User: Which surface of the UPF0223 protein SMU_1141c does this 66-residue minibinder cover?

Target: MTKNYAYPLDLSWSTEEITSVLSFLNLVEKAYENRVEAALLLKSYQNYKTIVSSKLQEKQIDRNFERVSGYSTYRAVQAAKAKEKGFISLEN

Starting binder: SDLGRELSEENIDRLIALMRKINGLPPDGASPEERAWFADKISRRFAADPEQVTAVRRKLDAEAAQ

Folding the sequences together gives this model.
Amino acid sequence: MTKNYAYPLDLSWSTEEITSVLSFLNLVEKAYENRVEAALLLKSYQNYKTIVSSKLQEKQIDRNFERVSGYSTYRAVQAAKAKEKGFISLEN
Amino acid sequence: SDLGRELSEENIDRLIALMRKINGLPPDGASPEERAWFADKISRRFAADPEQVTAVRRKLDAEAAQ
């Protein structure tokens, strides 16, 4: 069932930066809604971290995204790191 | 309201093209179902914040004009 919510985007970002953050959030969504390759999620996370380099900003985004979606970016990244190769699938 | 559906099909296609160029999404070898999932996600996901929709649309339109 599709849930309708706003992504926690910073509108001062360039279109490329918005797209990179959106891509990472989409992969976190996919980890919870289906399954996602761990390596793919980690690659996207590395790019995301070049944009959201502050730990404070990253925690704010994680908190805000979990509030609206129920999905934790932190948990998805930890699961992908633990898996290294193959797919992860998460439950709320 | 319908504000979350104001991104044009053309602008959604540009977002998908940027996702492919920058992040390789959907990945090479992705199943048709996985490809459809990403396309559906992009087409549906700005519905809750009309200011965000407007800002992203304007950025995409400005890039298309270059």
């Amino acid at each position: 069932m599709t849930k309708n919510y706003a992504y926690p985007l910073d509108l001062s970002w360039s279109t490329e930066e918005i797209t990179s953050v959106l891509s990472f959030l989409n992969l976190v969504e996919k980890a919870y809604e289906n399954r996602v390759e761990a390596a793919l999620l980690l690659k996207s996370y590395q790019n995301y971290k070049t944009i959201v380099s502050s730990k404070l900003q990253e925690k704010q985004i994680d908190r805000n995204f979990e509030r609206v979606s129920g999905y934790s970016t932190y948990r998805a990244v930890q699961a992908a790191k633990a898996k290294e190769k193959g797919f992860i699938s998460l439950e709320n | 309201s319908d504000l979350g559906r104001e991104l044009s099909e053309e602008n959604i296609d540009r977002l998908i093209a940027l996702m492919r160029k920058i992040n390789g999404l959907p990945p090479d070898g992705a199943s048709p179902e996985e490809r459809a999932w990403f396309a559906d996600k992009i087409s549906r996901r700005f519905a809750a914040d009309p200011e965000q929709v407007t800002a992203v649309r304007r950025k995409l339109d400005a890039e298309a004009a270059q």

Expert: Its three helices cover the target's N-terminal loop, the helical stretch from T15 to E33, and nearby L40 and N47. All structures and outcomes here are computed, not measured, so real binding may differ. Each mutant is compared with the parent sequence, the best design so far. Residues belong to the binder unless marked as the target's.

User: Should I prioritize I22Q+N23D+F38W+D49V when choosing which binders to make?

Expert: No particular reason; predicted binding is about unchanged, so the parent sequence stays. Q22 gains hydrogen bonds to target S20 and the E16 backbone, while D23 keeps the bond to target S23 but loses the one to N47. Gains and losses may cancel.

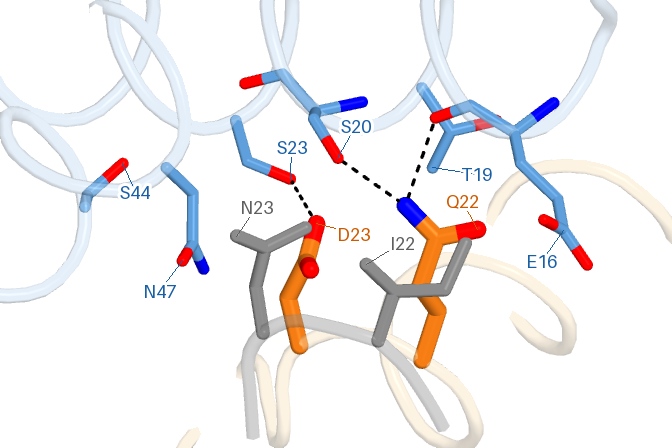
N23D and I22Q, with old side chains gray, new ones orange, and target residues including E16, S20, S23 and N47 blue. Only one of the repeated predictions is pictured each time, with dashes for its possible hydrogen bonds; the description keeps to bonds found in a majority of the models.

User: Is binding better after L18Y+W37K+F38W+E51L, or not?

Expert: Not. It's predicted to be far worse, with no reliable pose. L18 originally rests on target T19, and W37 and F38 against target N26 and K30. Disturbing this packing may hurt, but no single mutation can be blamed.

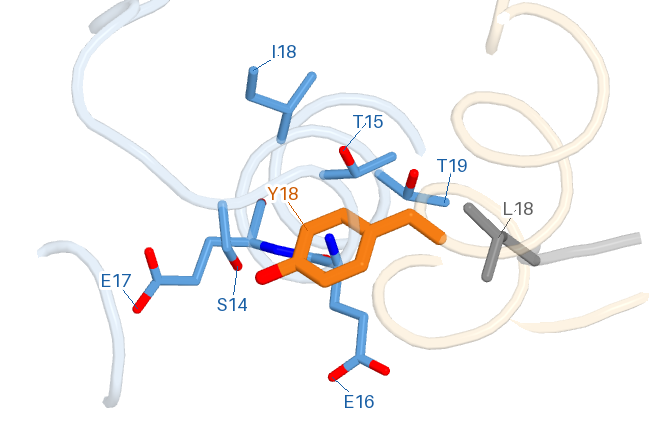
L18Y overlaid on the parent pose, near target T15 and T19.

User: True or false: W37F makes this a weaker binder.

Expert: True, it's predicted to be far weaker. W37 lies against target N26, E29 and K30 and hydrogen-bonds to target E33. Phenylalanine is smaller and lacks the ring NH, which may matter in this sequence, though the mutant's placement is too uncertain to tell.

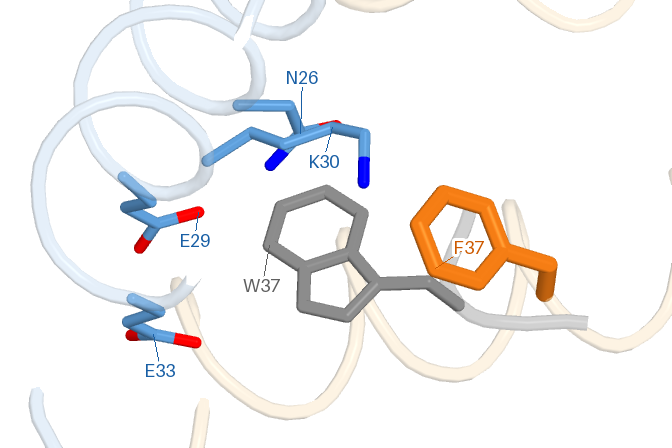
W37F overlaid on the parent pose, with target N26, E29, K30 and E33.

User: Should I prioritize I22Y+R44N+A48Q+Q52G?

Expert: No; predicted binding falls sharply, and no clear pose emerges. In the parent sequence, I22 touches target E16, R44 and A48 meet the target's N-terminal loop, and Q52 hydrogen-bonds to the target Y7 backbone. Altering any of these could be responsible.

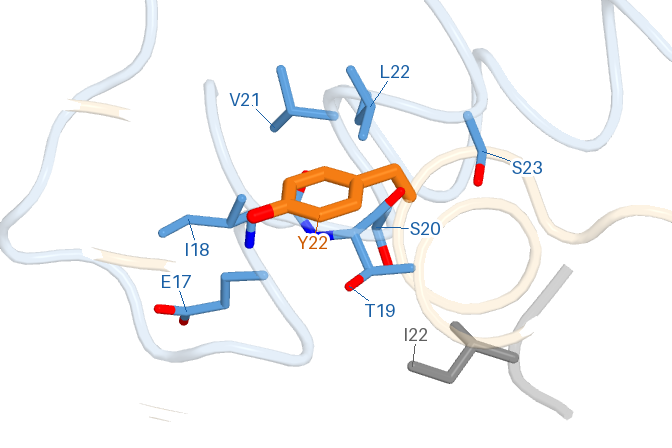
I22Y superimposed on the parent pose, near target T19, S20 and S23.

User: Is binding better after K41Q, or not?

Expert: Far better, the prediction says, and this becomes the parent sequence. K41 forms salt bridges with target E29 and E33; Q41 instead hydrogen-bonds to that E33. Elsewhere, I22 gains contact with target S20 and N47. A neutral amide may fit better here because neighbouring R45 already supplies positive charge.

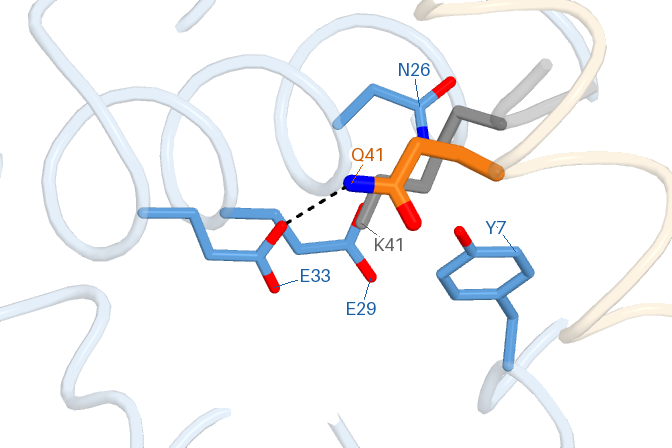
K41Q with target Y7, N26, E29 and E33.

User: True or false: L18A+N23Y+E51D+Q52V weakens binding.

Expert: True, modelled binding is much weaker, and the pose shifts. N23's hydrogen bond to target S23 and Q52's to the target Y7 backbone disappear, and neither replacement keeps a stable contact. Tyrosine may be too bulky, and valine's side chain cannot hydrogen-bond.

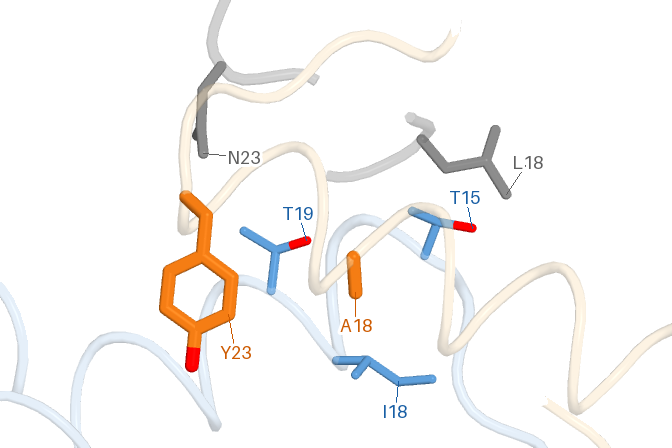
N23Y and L18A with target T15, I18 and T19, the old binder overlaid on the new pose.

User: Should I prioritize L15F+A48M+D49N+E63D?

Expert: No; expected binding drops steeply, leaving no dependable pose. A48 sits against target Y5 and A6, and E63 against target T15, while the other two only graze the surface. Methionine might crowd the loop, or aspartate fall short.

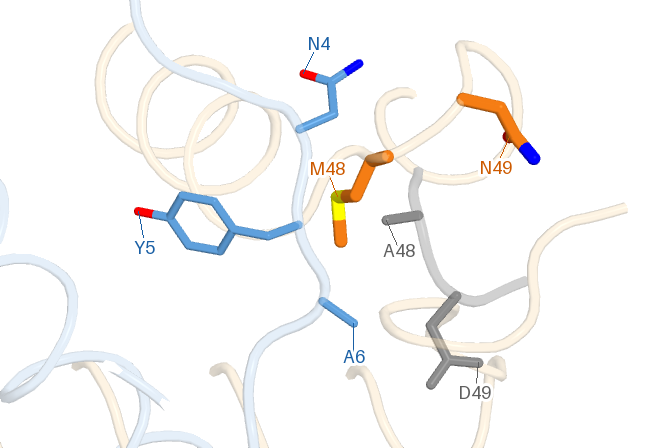
A48M and D49N overlaid on the parent pose, beside target N4, Y5 and A6.

User: Is binding better after I22Q+W37F+V56I+K59R, or not?

Expert: Better, yes, in the prediction, and all four carry forward. Q22 adds hydrogen bonds to target S20 and the E16 and S20 backbones. F37 lies against target E29, K30 and E33, I56 still touches target I18, and R59 retains the bonds to the target L11 and W13 backbones. No mutation earns sole credit. W37F may be tolerable now because Q41, rather than W37, already bonds to target E33.

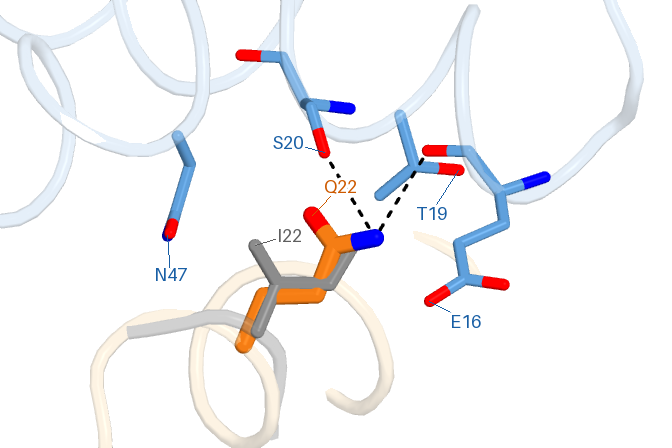
I22Q with target E16, T19, S20 and N47.

User: True or false: E63T weakens binding.

Expert: True, computed binding is far weaker. The hydrogen bond to target T15 disappears, probably because threonine is too short. Q22 also loses its bonds to the target backbone.

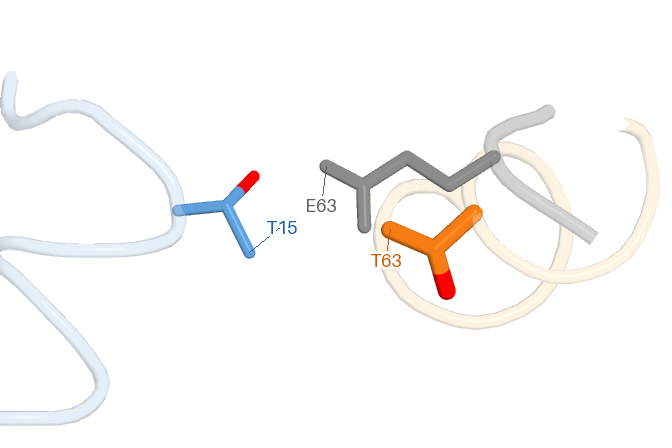
E63T beside target T15.

User: Should I prioritize Q22H+N23Y+F38Y+D49I?

Expert: No; predicted binding falls a long way, and the placement becomes uncertain. Rings replace the amides that bond to target S20 and S23, and F38 gains a hydroxyl near target N26, L27 and K30. Crowding is plausible, but unproven.

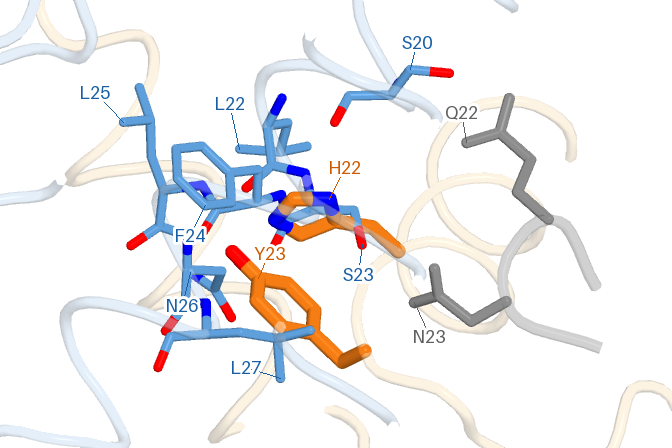
Q22H and N23Y superimposed on the parent pose, near target S20, S23 and L27.

User: Is binding better after L60I, or not?

Expert: Not. It's predicted to be far worse. L60 only brushes target T15, and I60 makes no lasting contact. F38 loses its packing against target K30, but other contacts appear, so the interface doesn't explain so large a drop.

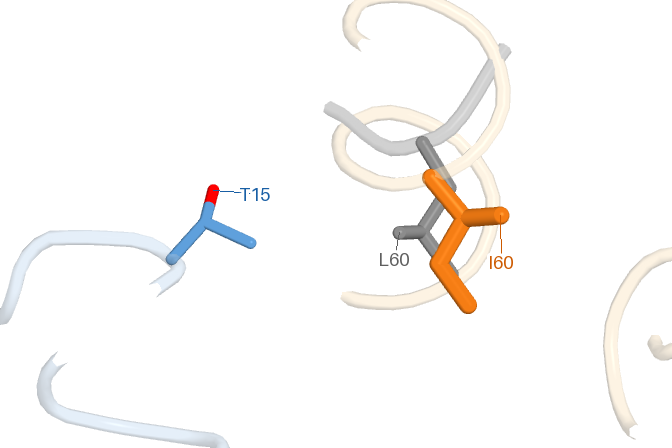
L60I near target T15.

User: True or false: Q22H+Q41R+R44N+R45L weakens binding.

Expert: True, it's expected to be much weaker, although H22 stays well connected. L45 gives up R45's salt bridge to target E29 and hydrogen bonds to target Y5 and the K3 backbone. R41 restores the salt bridges K41 made, hinting again that they bring no advantage, though the effects can't be separated.

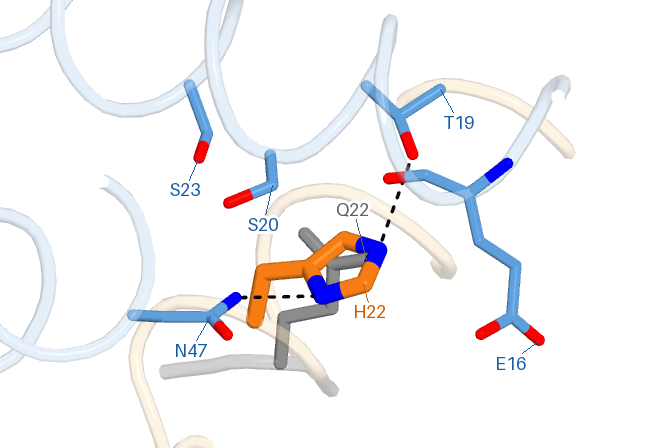
Q22H with target E16, T19, S20 and N47.

User: Should I prioritize L15Y?

Expert: No; modelled binding falls sharply. Y15 keeps the contact with target L22 and adds a hydrogen bond to target N26, but Q22 loses its bond to the target S20 backbone. The larger ring may disturb the neighbouring fit.

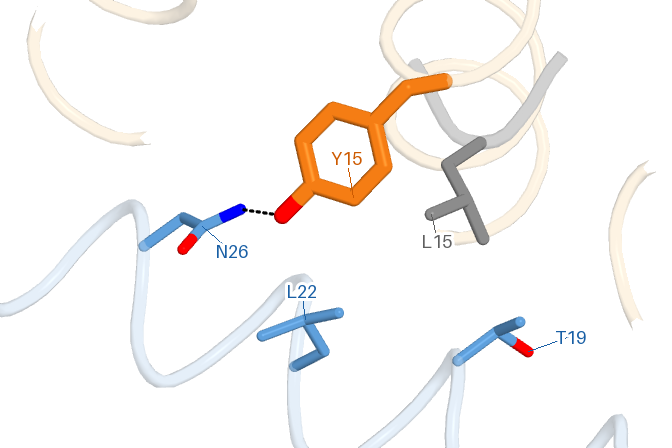
L15Y with target T19, L22 and N26.

User: Is binding better after Q22T, or not?

Expert: Not. The prediction is far worse, without a trustworthy pose. Threonine probably cannot reach across target E16, T19 and S20 as glutamine does, and it offers less packing surface than the earlier isoleucine.

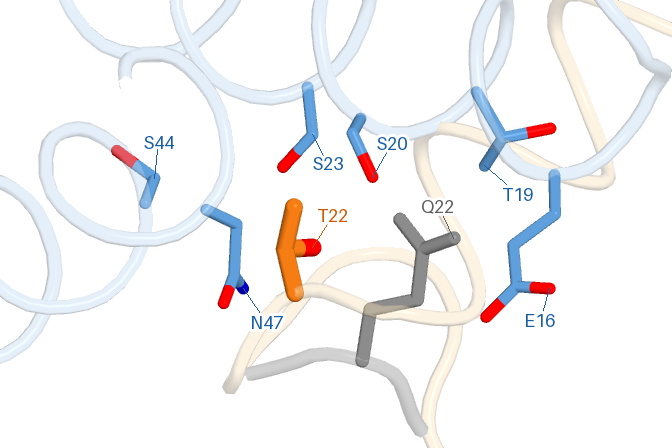
Q22T overlaid on the parent pose, with target E16, T19, S20 and N47.

User: True or false: N23Y+R59S+L60E+E63A weakens binding.

Expert: True, predicted binding is far weaker, and the pose is unresolved. Shortening R59 and E63 would plausibly break their bonds to the target L11 and W13 backbones and to target T15. N23Y and L60E may contribute too.

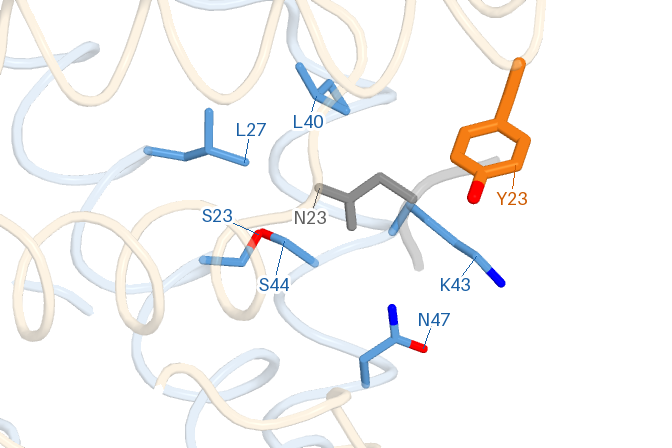
N23Y overlaid on the parent pose, near target S23, L40, S44 and N47.

User: Should I prioritize Q22S?

Expert: No; computed binding falls. S22 keeps only its backbone hydrogen bond to target N47, losing glutamine's contacts with target E16, T19 and S20. Polarity without reach seems insufficient.

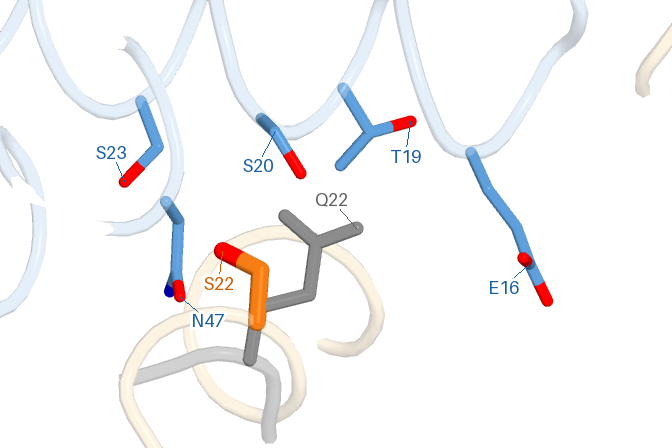
Q22S with target E16, T19, S20 and N47.

User: Is binding better after E6P, or not?

Expert: Better, yes, as predicted, and P6 joins the parent sequence. Neither residue makes a stable target contact, though N23 gains a hydrogen bond to target N47. Proline may stiffen this binder loop; direct contacts don't explain the gain.

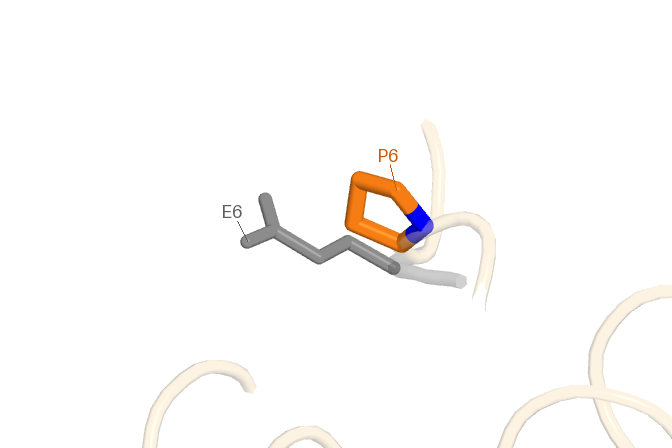
E6P, with no target residue close enough to draw.

User: True or false: N23T+F37H+R44K+R45K weakens binding.

Expert: True, it's predicted to be far weaker, with no convincing pose. Lysine preserves charge but may not reproduce the arginines' hydrogen bonds to target T2, K3 and Y5. N23's bonds to target S23 and N47 and F37's packing against target E29 and K30 are also at risk.

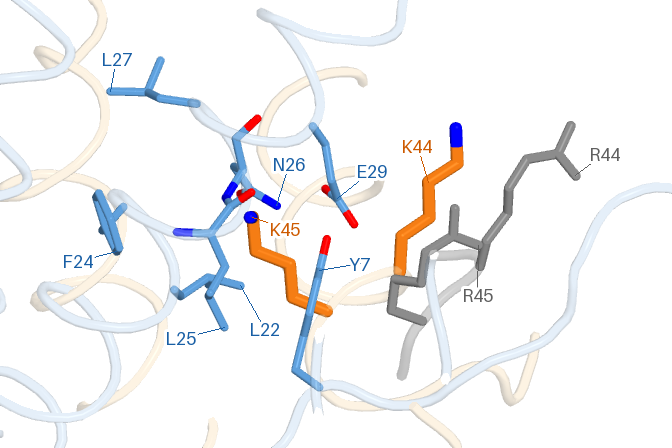
R45K and R44K superimposed on the parent pose, with target Y7, N26 and E29.

User: Which design ranks highest overall?

Expert: The one carrying E6P+I22Q+W37F+K41Q+V56I+K59R. It is predicted to bind far better than the start, with a confidently modelled interface.

Final binder: SDLGRPLSEENIDRLIALMRKQNGLPPDGASPEERAFFADQISRRFAADPEQVTAIRRRLDAEAAQ

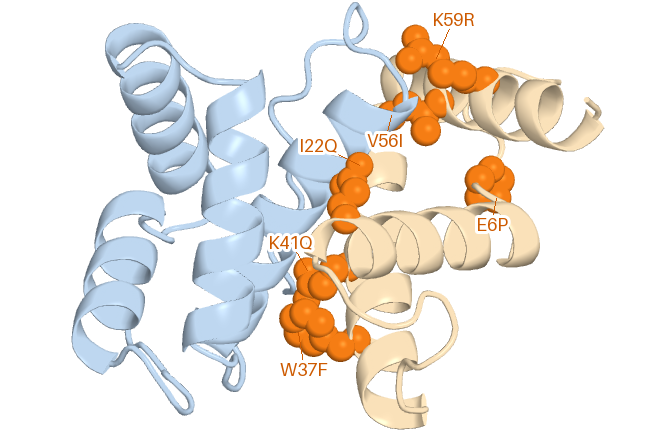
The final complex, with the target pale blue, the binder pale orange and side chains that differ from the start as orange spheres.

User: What does this target want from a binder?

Expert: The predictions favor nonpolar packing bordered by well-placed hydrogen bonds. L15, M19 and F46 gather around target L22, aromatic F37 and F38 lie against target K30, and A55 and I56 cover target L11.

Amides suit several polar sites: Q22 at target E16 and S20, N23 at target S23 and N47, Q41 at target E33, and Q52 at the target Y7 backbone. Long charged side chains serve the rest, with R45 linking the target's N-terminal loop to its E29, R59 reaching the target L11 and W13 backbones, and E63 meeting target T15.

Single mutations give the clearest guidance, favoring proline at 6, leucine at 15 and 60, glutamine at 22 and 41, and glutamate at 63. The predictions discourage short polar residues at 22, threonine at 63, tyrosine at 15, isoleucine at 60 and lysine at 41. Tyrosine at 23 and replacements for R45 also fare poorly, though only tested alongside other mutations. Phenylalanine at 37 appears to depend on the surrounding sequence, and an extra salt bridge or hydrogen bond does not guarantee stronger predicted binding.